The target is a DUF6302 family protein from Streptomyces, possibly a single domain of it.

Target sequence: MTTAARTPTLLTATALPAAEAYDYDYYRARLAHPCVLEQSVAVRALRMPFLAVPAGGPRRGGYFPVHNMLIGLAVCDLLEGRPGFIQPRLRWSLDRDVCLLVEWGDAPPAEDDVARGRFYGYSDTAISKFLRSTARRPTTPSSTSPRSPAGL

Starting minibinder: NRSRFLTEEEQEEERDMQDFLRALRKFLGSPGATPETLIEFLEESLKKTSNEQLKKQVRIVLATVRARAQ

All structures and binding effects described here come from computation, not from measurement.

## Step 1: Positions 21, 25 and 56

The first mutations are L21→F/R25→E/K56→Q. In the binder's first helix, L21 lies against target M69, L73 and L90, while R25 rests on target L73 and forms a salt bridge with D77. K56, in the third helix, has no lasting contact.

The predicted effect is neutral, and the starting design remains the running best. The pose shifts: F21 leaves target L73 and reaches R91, W92 and L100, but E25 loses the salt bridge, as does binder E14 with target R91. New packing may offset the lost charge pairs.

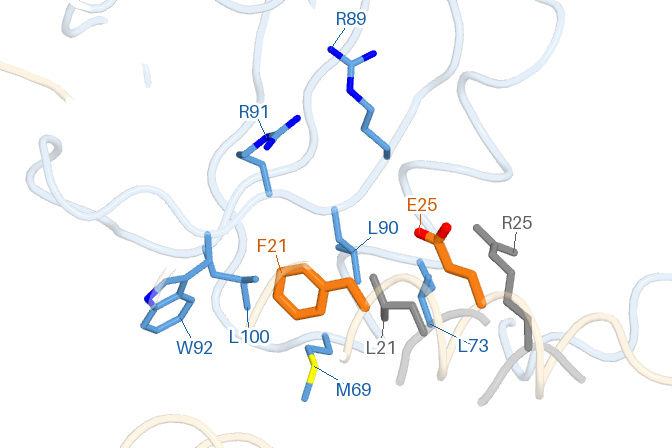
L21→F/R25→E near target M69, L73, L90 and W92, with old side chains gray, new ones orange and target residues blue. Throughout, dashed lines are the polar contacts of just the one model drawn; the text goes by what most predictions agree on, which may be fewer bonds.

## Step 2: Positions 5, 20 and 38

In F5→L/F20→K/L38→I, the main contact at stake is that of first-helix F20 with target M69. F5, in the N-terminal loop, only grazes target A110, and second-helix L38 grazes target T7.

These mutations are predicted to impair binding severely and are dropped. No reliable pose emerges. A charged lysine beside a hydrophobic methionine is a plausible cause, though it is not tested alone.

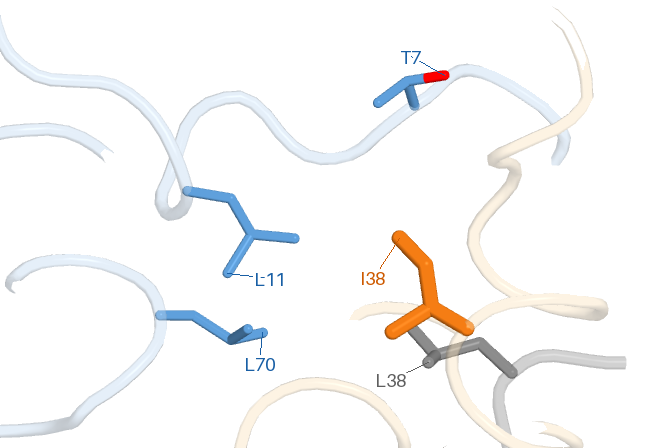
L38→I with target T7, L11 and L70.

## Step 3: Positions 14 and 17

E14→N/M17→F alters the first helix where it meets a target strand. E14 forms a salt bridge with target R91, touches W92 and hydrogen-bonds to its backbone. M17 contacts target M69, R91 and W92.

The predicted effect is strongly negative, so neither is kept. F17 adds target L90 and L100, but the shorter, uncharged N14 gives up all of the glutamate's interactions. Binder E13 and Q18 also lose their hydrogen bonds to the strand. Extra hydrophobic contact apparently cannot replace this polar network.

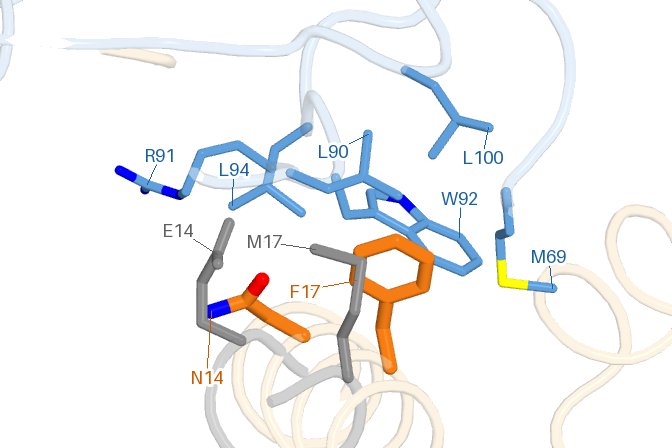
E14→N/M17→F beside target M69, R91, W92 and L94.

## Step 4: Positions 6, 54 and 57

Next comes L6→I/L54→V/Q57→S. Loop residue L6 brushes target L94. In the third helix, L54 and Q57 both lean on target M69 and W92, and Q57 also reaches L100.

Binding is predicted to be greatly impaired, and the set is discarded. The complex cannot be modelled with confidence. Shortening two neighboring side chains may leave a gap over target M69 and W92.

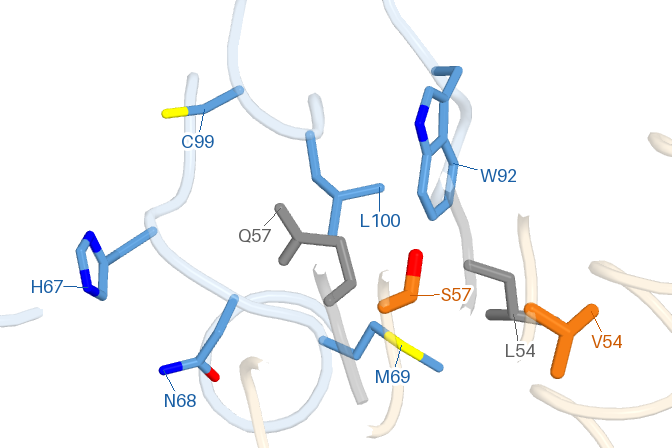
L54→V/Q57→S near target M69, W92 and L100.

## Step 5: Positions 1, 34 and 35

N1→V/T34→W/P35→S acts at the periphery. N1 has no steady partner, while T34 and P35, at the entrance to the second helix, just reach target R6.

The predicted effect is negative, and the starting design stays. V1 meets target D112, but W34 and S35 make no stable contact, and binder L24 and R25 slip off target L73. Proline often favors the start of a helix, so its removal may matter, but the contacts give no clear cause.

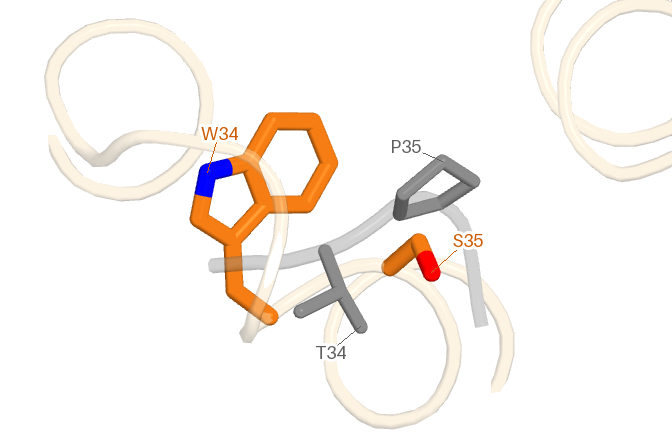
T34→W/P35→S, with the old binder laid onto the new pose and no target residue close enough to draw.

## Step 6: Positions 5, 20 and 28

With F5→L/F20→W/L28→Y, the loop loses a ring and the first helix gains bulk. F5 skims target A110, F20 sits on target M69, and L28 lightly touches target T7, P8 and L70.

The set is rejected, as it is predicted to impair binding sharply. L5 has no steady contact, W20 still meets target M69, and Y28 settles against P8 and L70, while binder L54 loses target W92. The larger rings may disturb how the helices sit together.

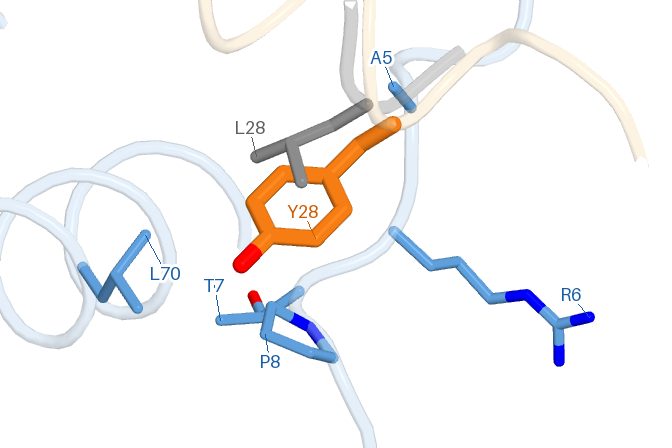
L28→Y near target T7, P8 and L70.

## Step 7: Positions 10 and 17

Both mutations in E10→Q/M17→L lie in the first helix. E10 is in marginal contact with target L94, and M17 nestles among target M69, R91 and W92.

The pair is predicted to improve binding and becomes the running best. Q10 stays marginal, while L17 keeps target R91 and W92 and trades M69 for L100. Leucine may fill this hydrophobic site with less flexibility to lose than methionine, although removing the charge at position 10 could also contribute.

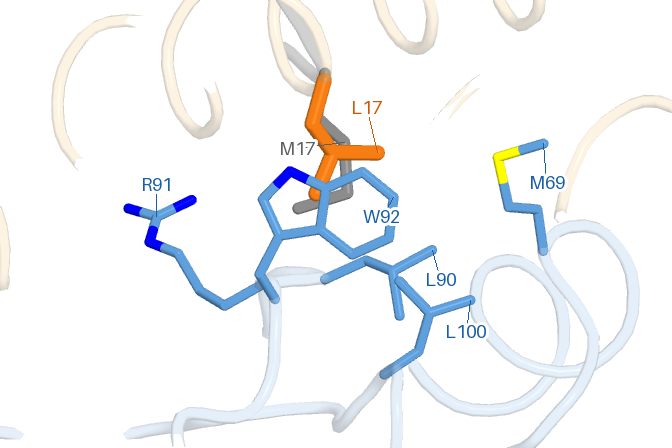
M17→L among target M69, R91, W92 and L100.

## Step 8: Positions 5 and 53

The next pair is F5→W/Q53→K. In the running best, F5 lies on the target loop at P109 and A110, and third-helix Q53 rests against target W92.

The predicted effect is positive, and both mutations are carried forward. W5 contacts target A110, and K53 stays on W92. With no new partners, the contacts do not explain the gain. Tryptophan offers a broader surface, and lysine can lay its chain and positive charge against an aromatic ring, so either may help.

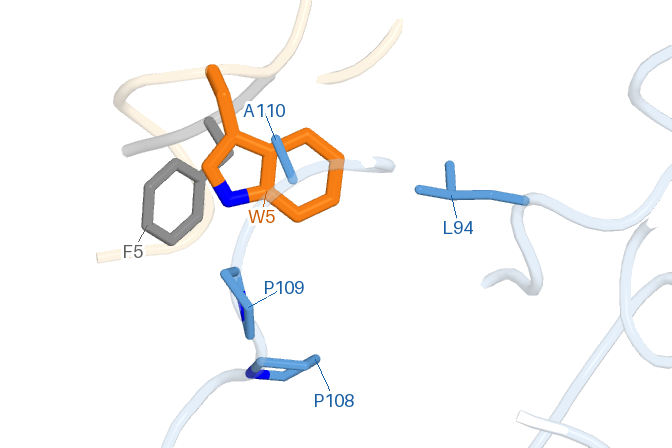
F5→W beside target L94, P109 and A110.

## Step 9: Positions 13 and 28

E13→D/L28→F changes opposite ends of the first helix's binding face. E13 makes a backbone hydrogen bond with target W92, and L28 grazes target A4, L70 and L73.

Predicted binding is essentially unchanged, and the running best stands. D13 preserves the hydrogen bond, suggesting that it does not need glutamate's length. F28 fits against target T7 and L70 without evident benefit.

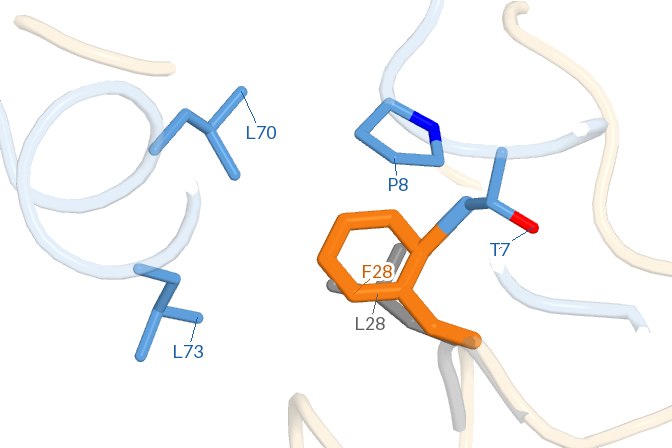
L28→F with target T7, P8, L70 and L73.

## Step 10: Positions 20 and 53

F20→W/K53→N replaces the ring on target M69 and the lysine on target W92.

Here the predicted effect is strongly negative, and both are dropped. The new residues keep the same partners, so the contacts alone say little. W20 also appears in step 6 and may be too bulky, while the short, neutral N53 may cover the target's tryptophan less well.

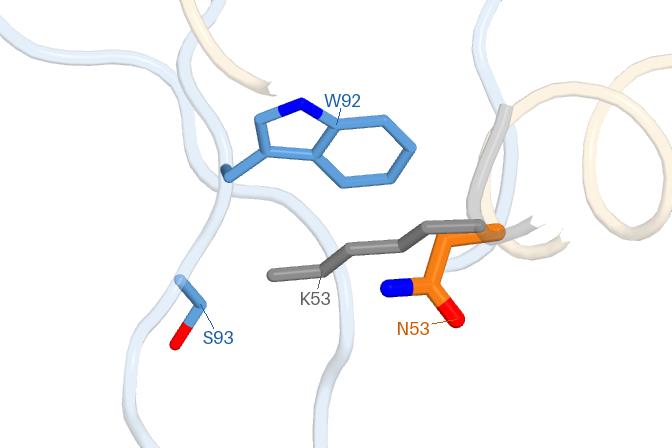
K53→N next to target W92 and S93.

## Step 11: Positions 53 and 54

K53→E/L54→F changes adjacent third-helix residues, both in contact with target W92.

The mutations are predicted to impair binding greatly and are not retained. E53 keeps only a glancing contact with target W92 and C99. F54 adds target M69, but binder R25 comes off target L73. A carboxylate is a poor partner for an aromatic face, and the phenyl ring may crowd the site.

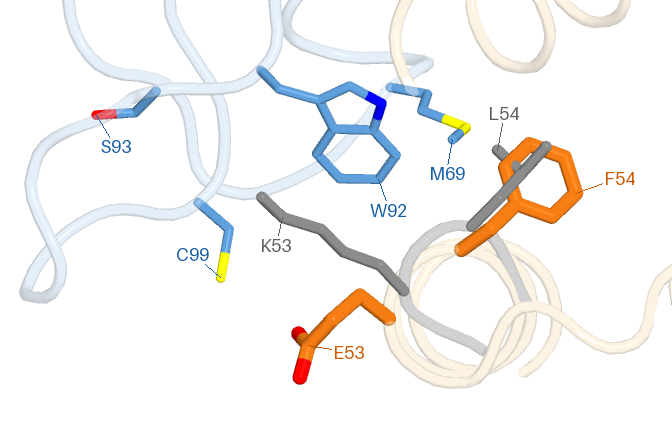
K53→E/L54→F near target M69, W92 and C99.

## Step 12: Positions 17 and 25

In L17→I/R25→V, two β-branched residues enter the first helix. L17 lies against target R91 and W92, while R25 touches target L73 and pairs with D77.

A strongly negative effect is predicted, leaving the running best in place. The pose moves, I17 loses target R91, and V25 keeps L73 without the salt bridge. Step 1 tolerates losing that bridge, so side-chain shape and the low helix preference of β-branched residues may matter more.

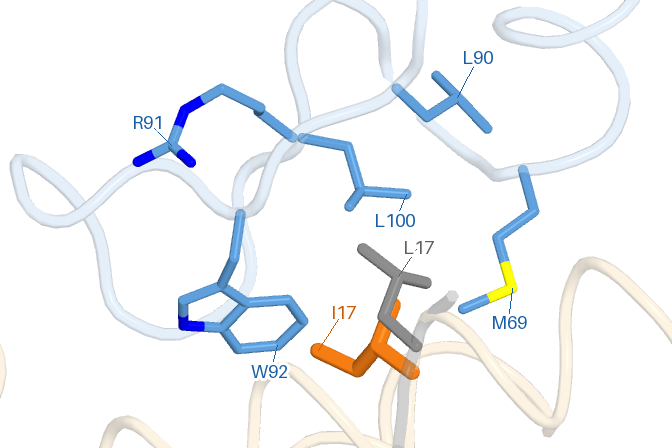
L17→I among target M69, R91, W92 and L100.

## Step 13: Positions 17, 21 and 68

L17→Q/L21→I/R68→N involves two leucines facing the target strand, L17 at R91 and W92 and L21 at L90. Near the end of the third helix, R68 hydrogen-bonds to the backbone of target L10 and touches L11.

This combination is predicted to impair binding severely and is set aside. Q17 retains only target W92, I21 keeps L90, and binder N68 touches target L10 without the hydrogen bond. Binder E13 also loses its bond to target W92. A polar amide at position 17 probably suits its hydrophobic surroundings poorly.

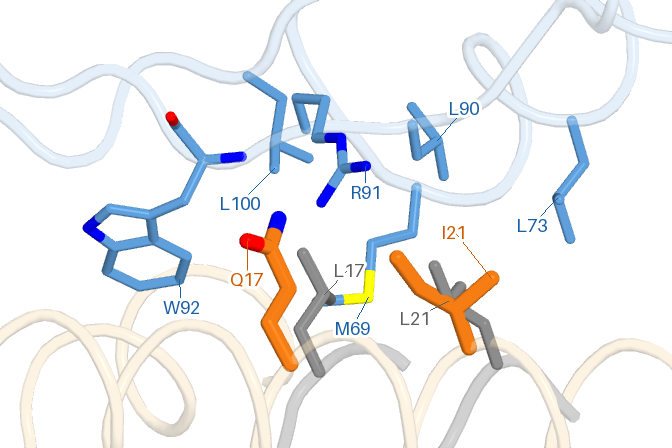
L17→Q/L21→I near target L73, L90, R91 and W92.

## Step 14: Positions 2 and 24

The mutations are R2→P/L24→Y. In the N-terminal loop, R2 forms a salt bridge with target E103 and touches P108. First-helix L24 sits on target L73.

The predicted effect is negligible, so the pair is not adopted. P2 has no steady contact, Y24 stays on target L73, and binder Q57 gains a hydrogen bond to the backbone of target M69. The arginine's salt bridge seems dispensable, or at least readily compensated.

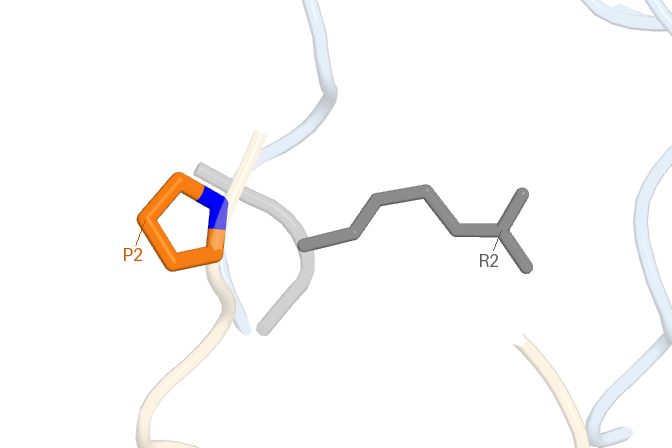
R2→P, with the old binder laid onto the new pose and no target residue near enough to show.

## Step 15: Positions 18 and 54

Q18→Y/L54→F puts rings in the first and third helices. Q18 hydrogen-bonds to the backbone of target L90, and L54 lies against target W92.

The predicted effect is strongly negative, and neither mutation survives. Y18 loses the hydrogen bond and finds no stable substitute, while F54 again touches target M69 and W92. Tyrosine probably cannot reproduce the amide's geometry at the strand edge, and crowding by F54 may add to the cost.

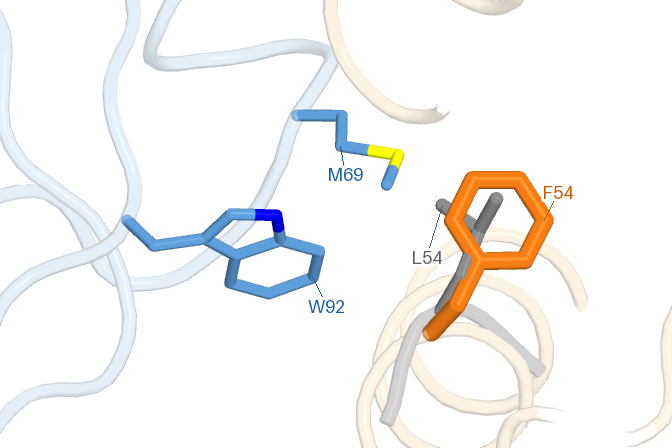
L54→F with target M69 and W92.

## Step 16: Positions 2, 3 and 68

R2→P/S3→Y/R68→A alters both ends of the binder. R2 engages target E103 and P108, S3 has no steady partner, and R68 contacts target L10 and L11.

These mutations are predicted to improve binding and give the new running best. Y3 hydrogen-bonds to target R89 and E103 and lies against R91 and A107. P2 meets target A107, W5 gains a hydrogen bond to the backbone of target P108, and A68 touches target P8. Tyrosine, offering both a ring and a hydroxyl, is the likeliest contributor, though it is not tested alone.

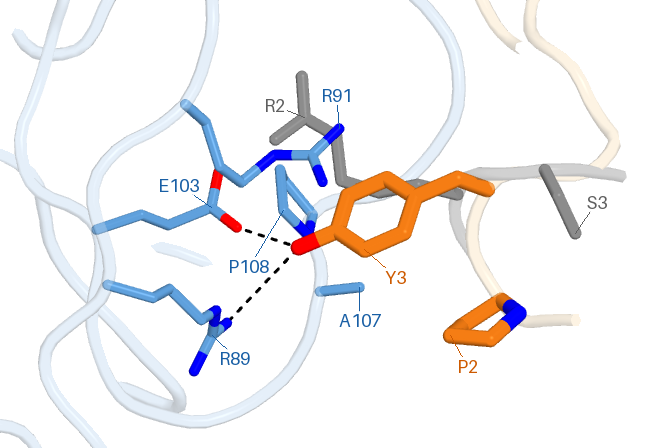
R2→P/S3→Y near target R89, R91, E103 and A107, with the old binder laid onto the new pose.

## Step 17: Positions 24 and 57

In L24→I/Q57→A, the leucine starts on target L73, and the glutamine spans target M69, W92 and L100.

Little change in binding is predicted, and the running best is kept. I24 moves to target L70. A57 retains target M69 and W92, while binder L17 takes up L100. Position 57 can apparently be small, which points toward the other mutations in step 4, or serine's polarity, as the difficulty there.

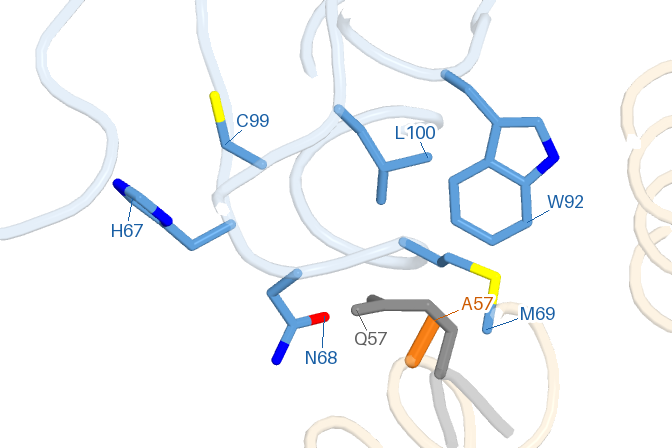
Q57→A near target M69, W92 and L100.

## Step 18: Positions 28 and 53

L28→Y/K53→N replaces a leucine that skims target L70 and L73 and the lysine on target W92.

The pair is predicted to impair binding and is dropped. Y28 reaches target P8 and N53 stays on W92, but binder L24 and R25 lose target L73, and the salt bridge to D77 breaks. The tyrosine may push this end of the helix away, and N53 again accompanies a decline.

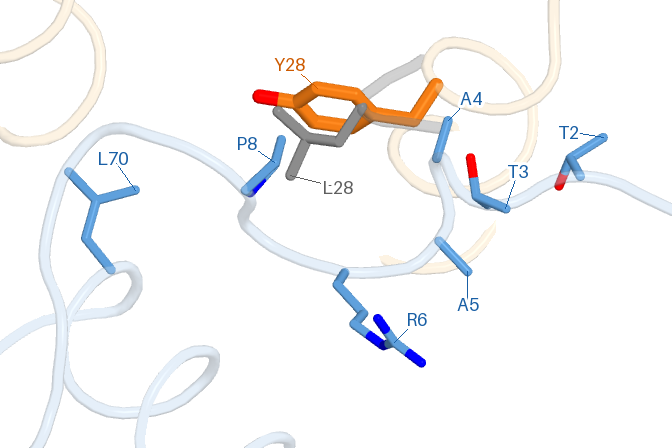
L28→Y beside target R6, P8 and L70.

## What the target favors

The overall best is the design from step 16, carrying R2→P/S3→Y/F5→W/E10→Q/M17→L/Q53→K/R68→A. Its interface is modelled with confidence, and it is predicted to bind far better than the starting design.

Final sequence: NPYRWLTEEQQEEERDLQDFLRALRKFLGSPGATPETLIEFLEESLKKTSNEKLKKQVRIVLATVRAAAQ

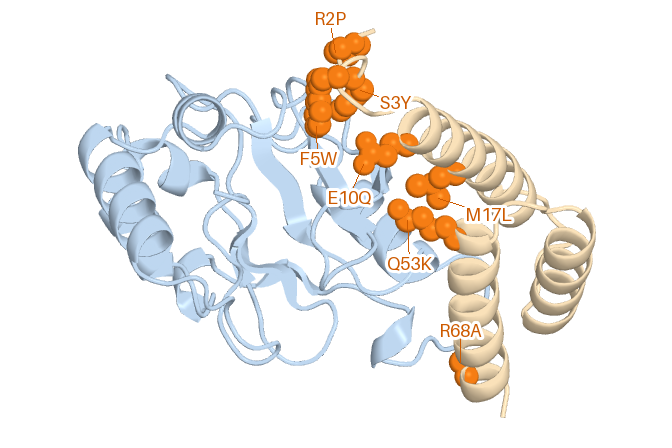
The final complex, with the target pale blue, the binder pale orange and side chains that differ from the start as orange spheres.

The predictions favor a closely fitted hydrophobic surface over target M69, L73, L90 and W92, supplied by binder L17, F20, L21, L24 and L54, with lysine at 53 against the target's tryptophan. Beside it, they favor polar residues that read the target strand: E14 for target R91 and the W92 backbone, and Q18 for the L90 backbone. The N-terminal loop does best with aromatic residues, Y3 near target R89 and E103 and W5 against P109 and A110.

Binder positions 13, 24 and 57 tolerate some variation, and arginine is not essential at 2, 25 or 68. Because mutations come in groups, individual blame remains uncertain. The predictions nevertheless argue against replacing E14 or Q18, and against leucine at 5, phenylalanine, isoleucine or glutamine at 17, lysine or tryptophan at 20, tyrosine at 28, asparagine or glutamate at 53, and valine or phenylalanine at 54.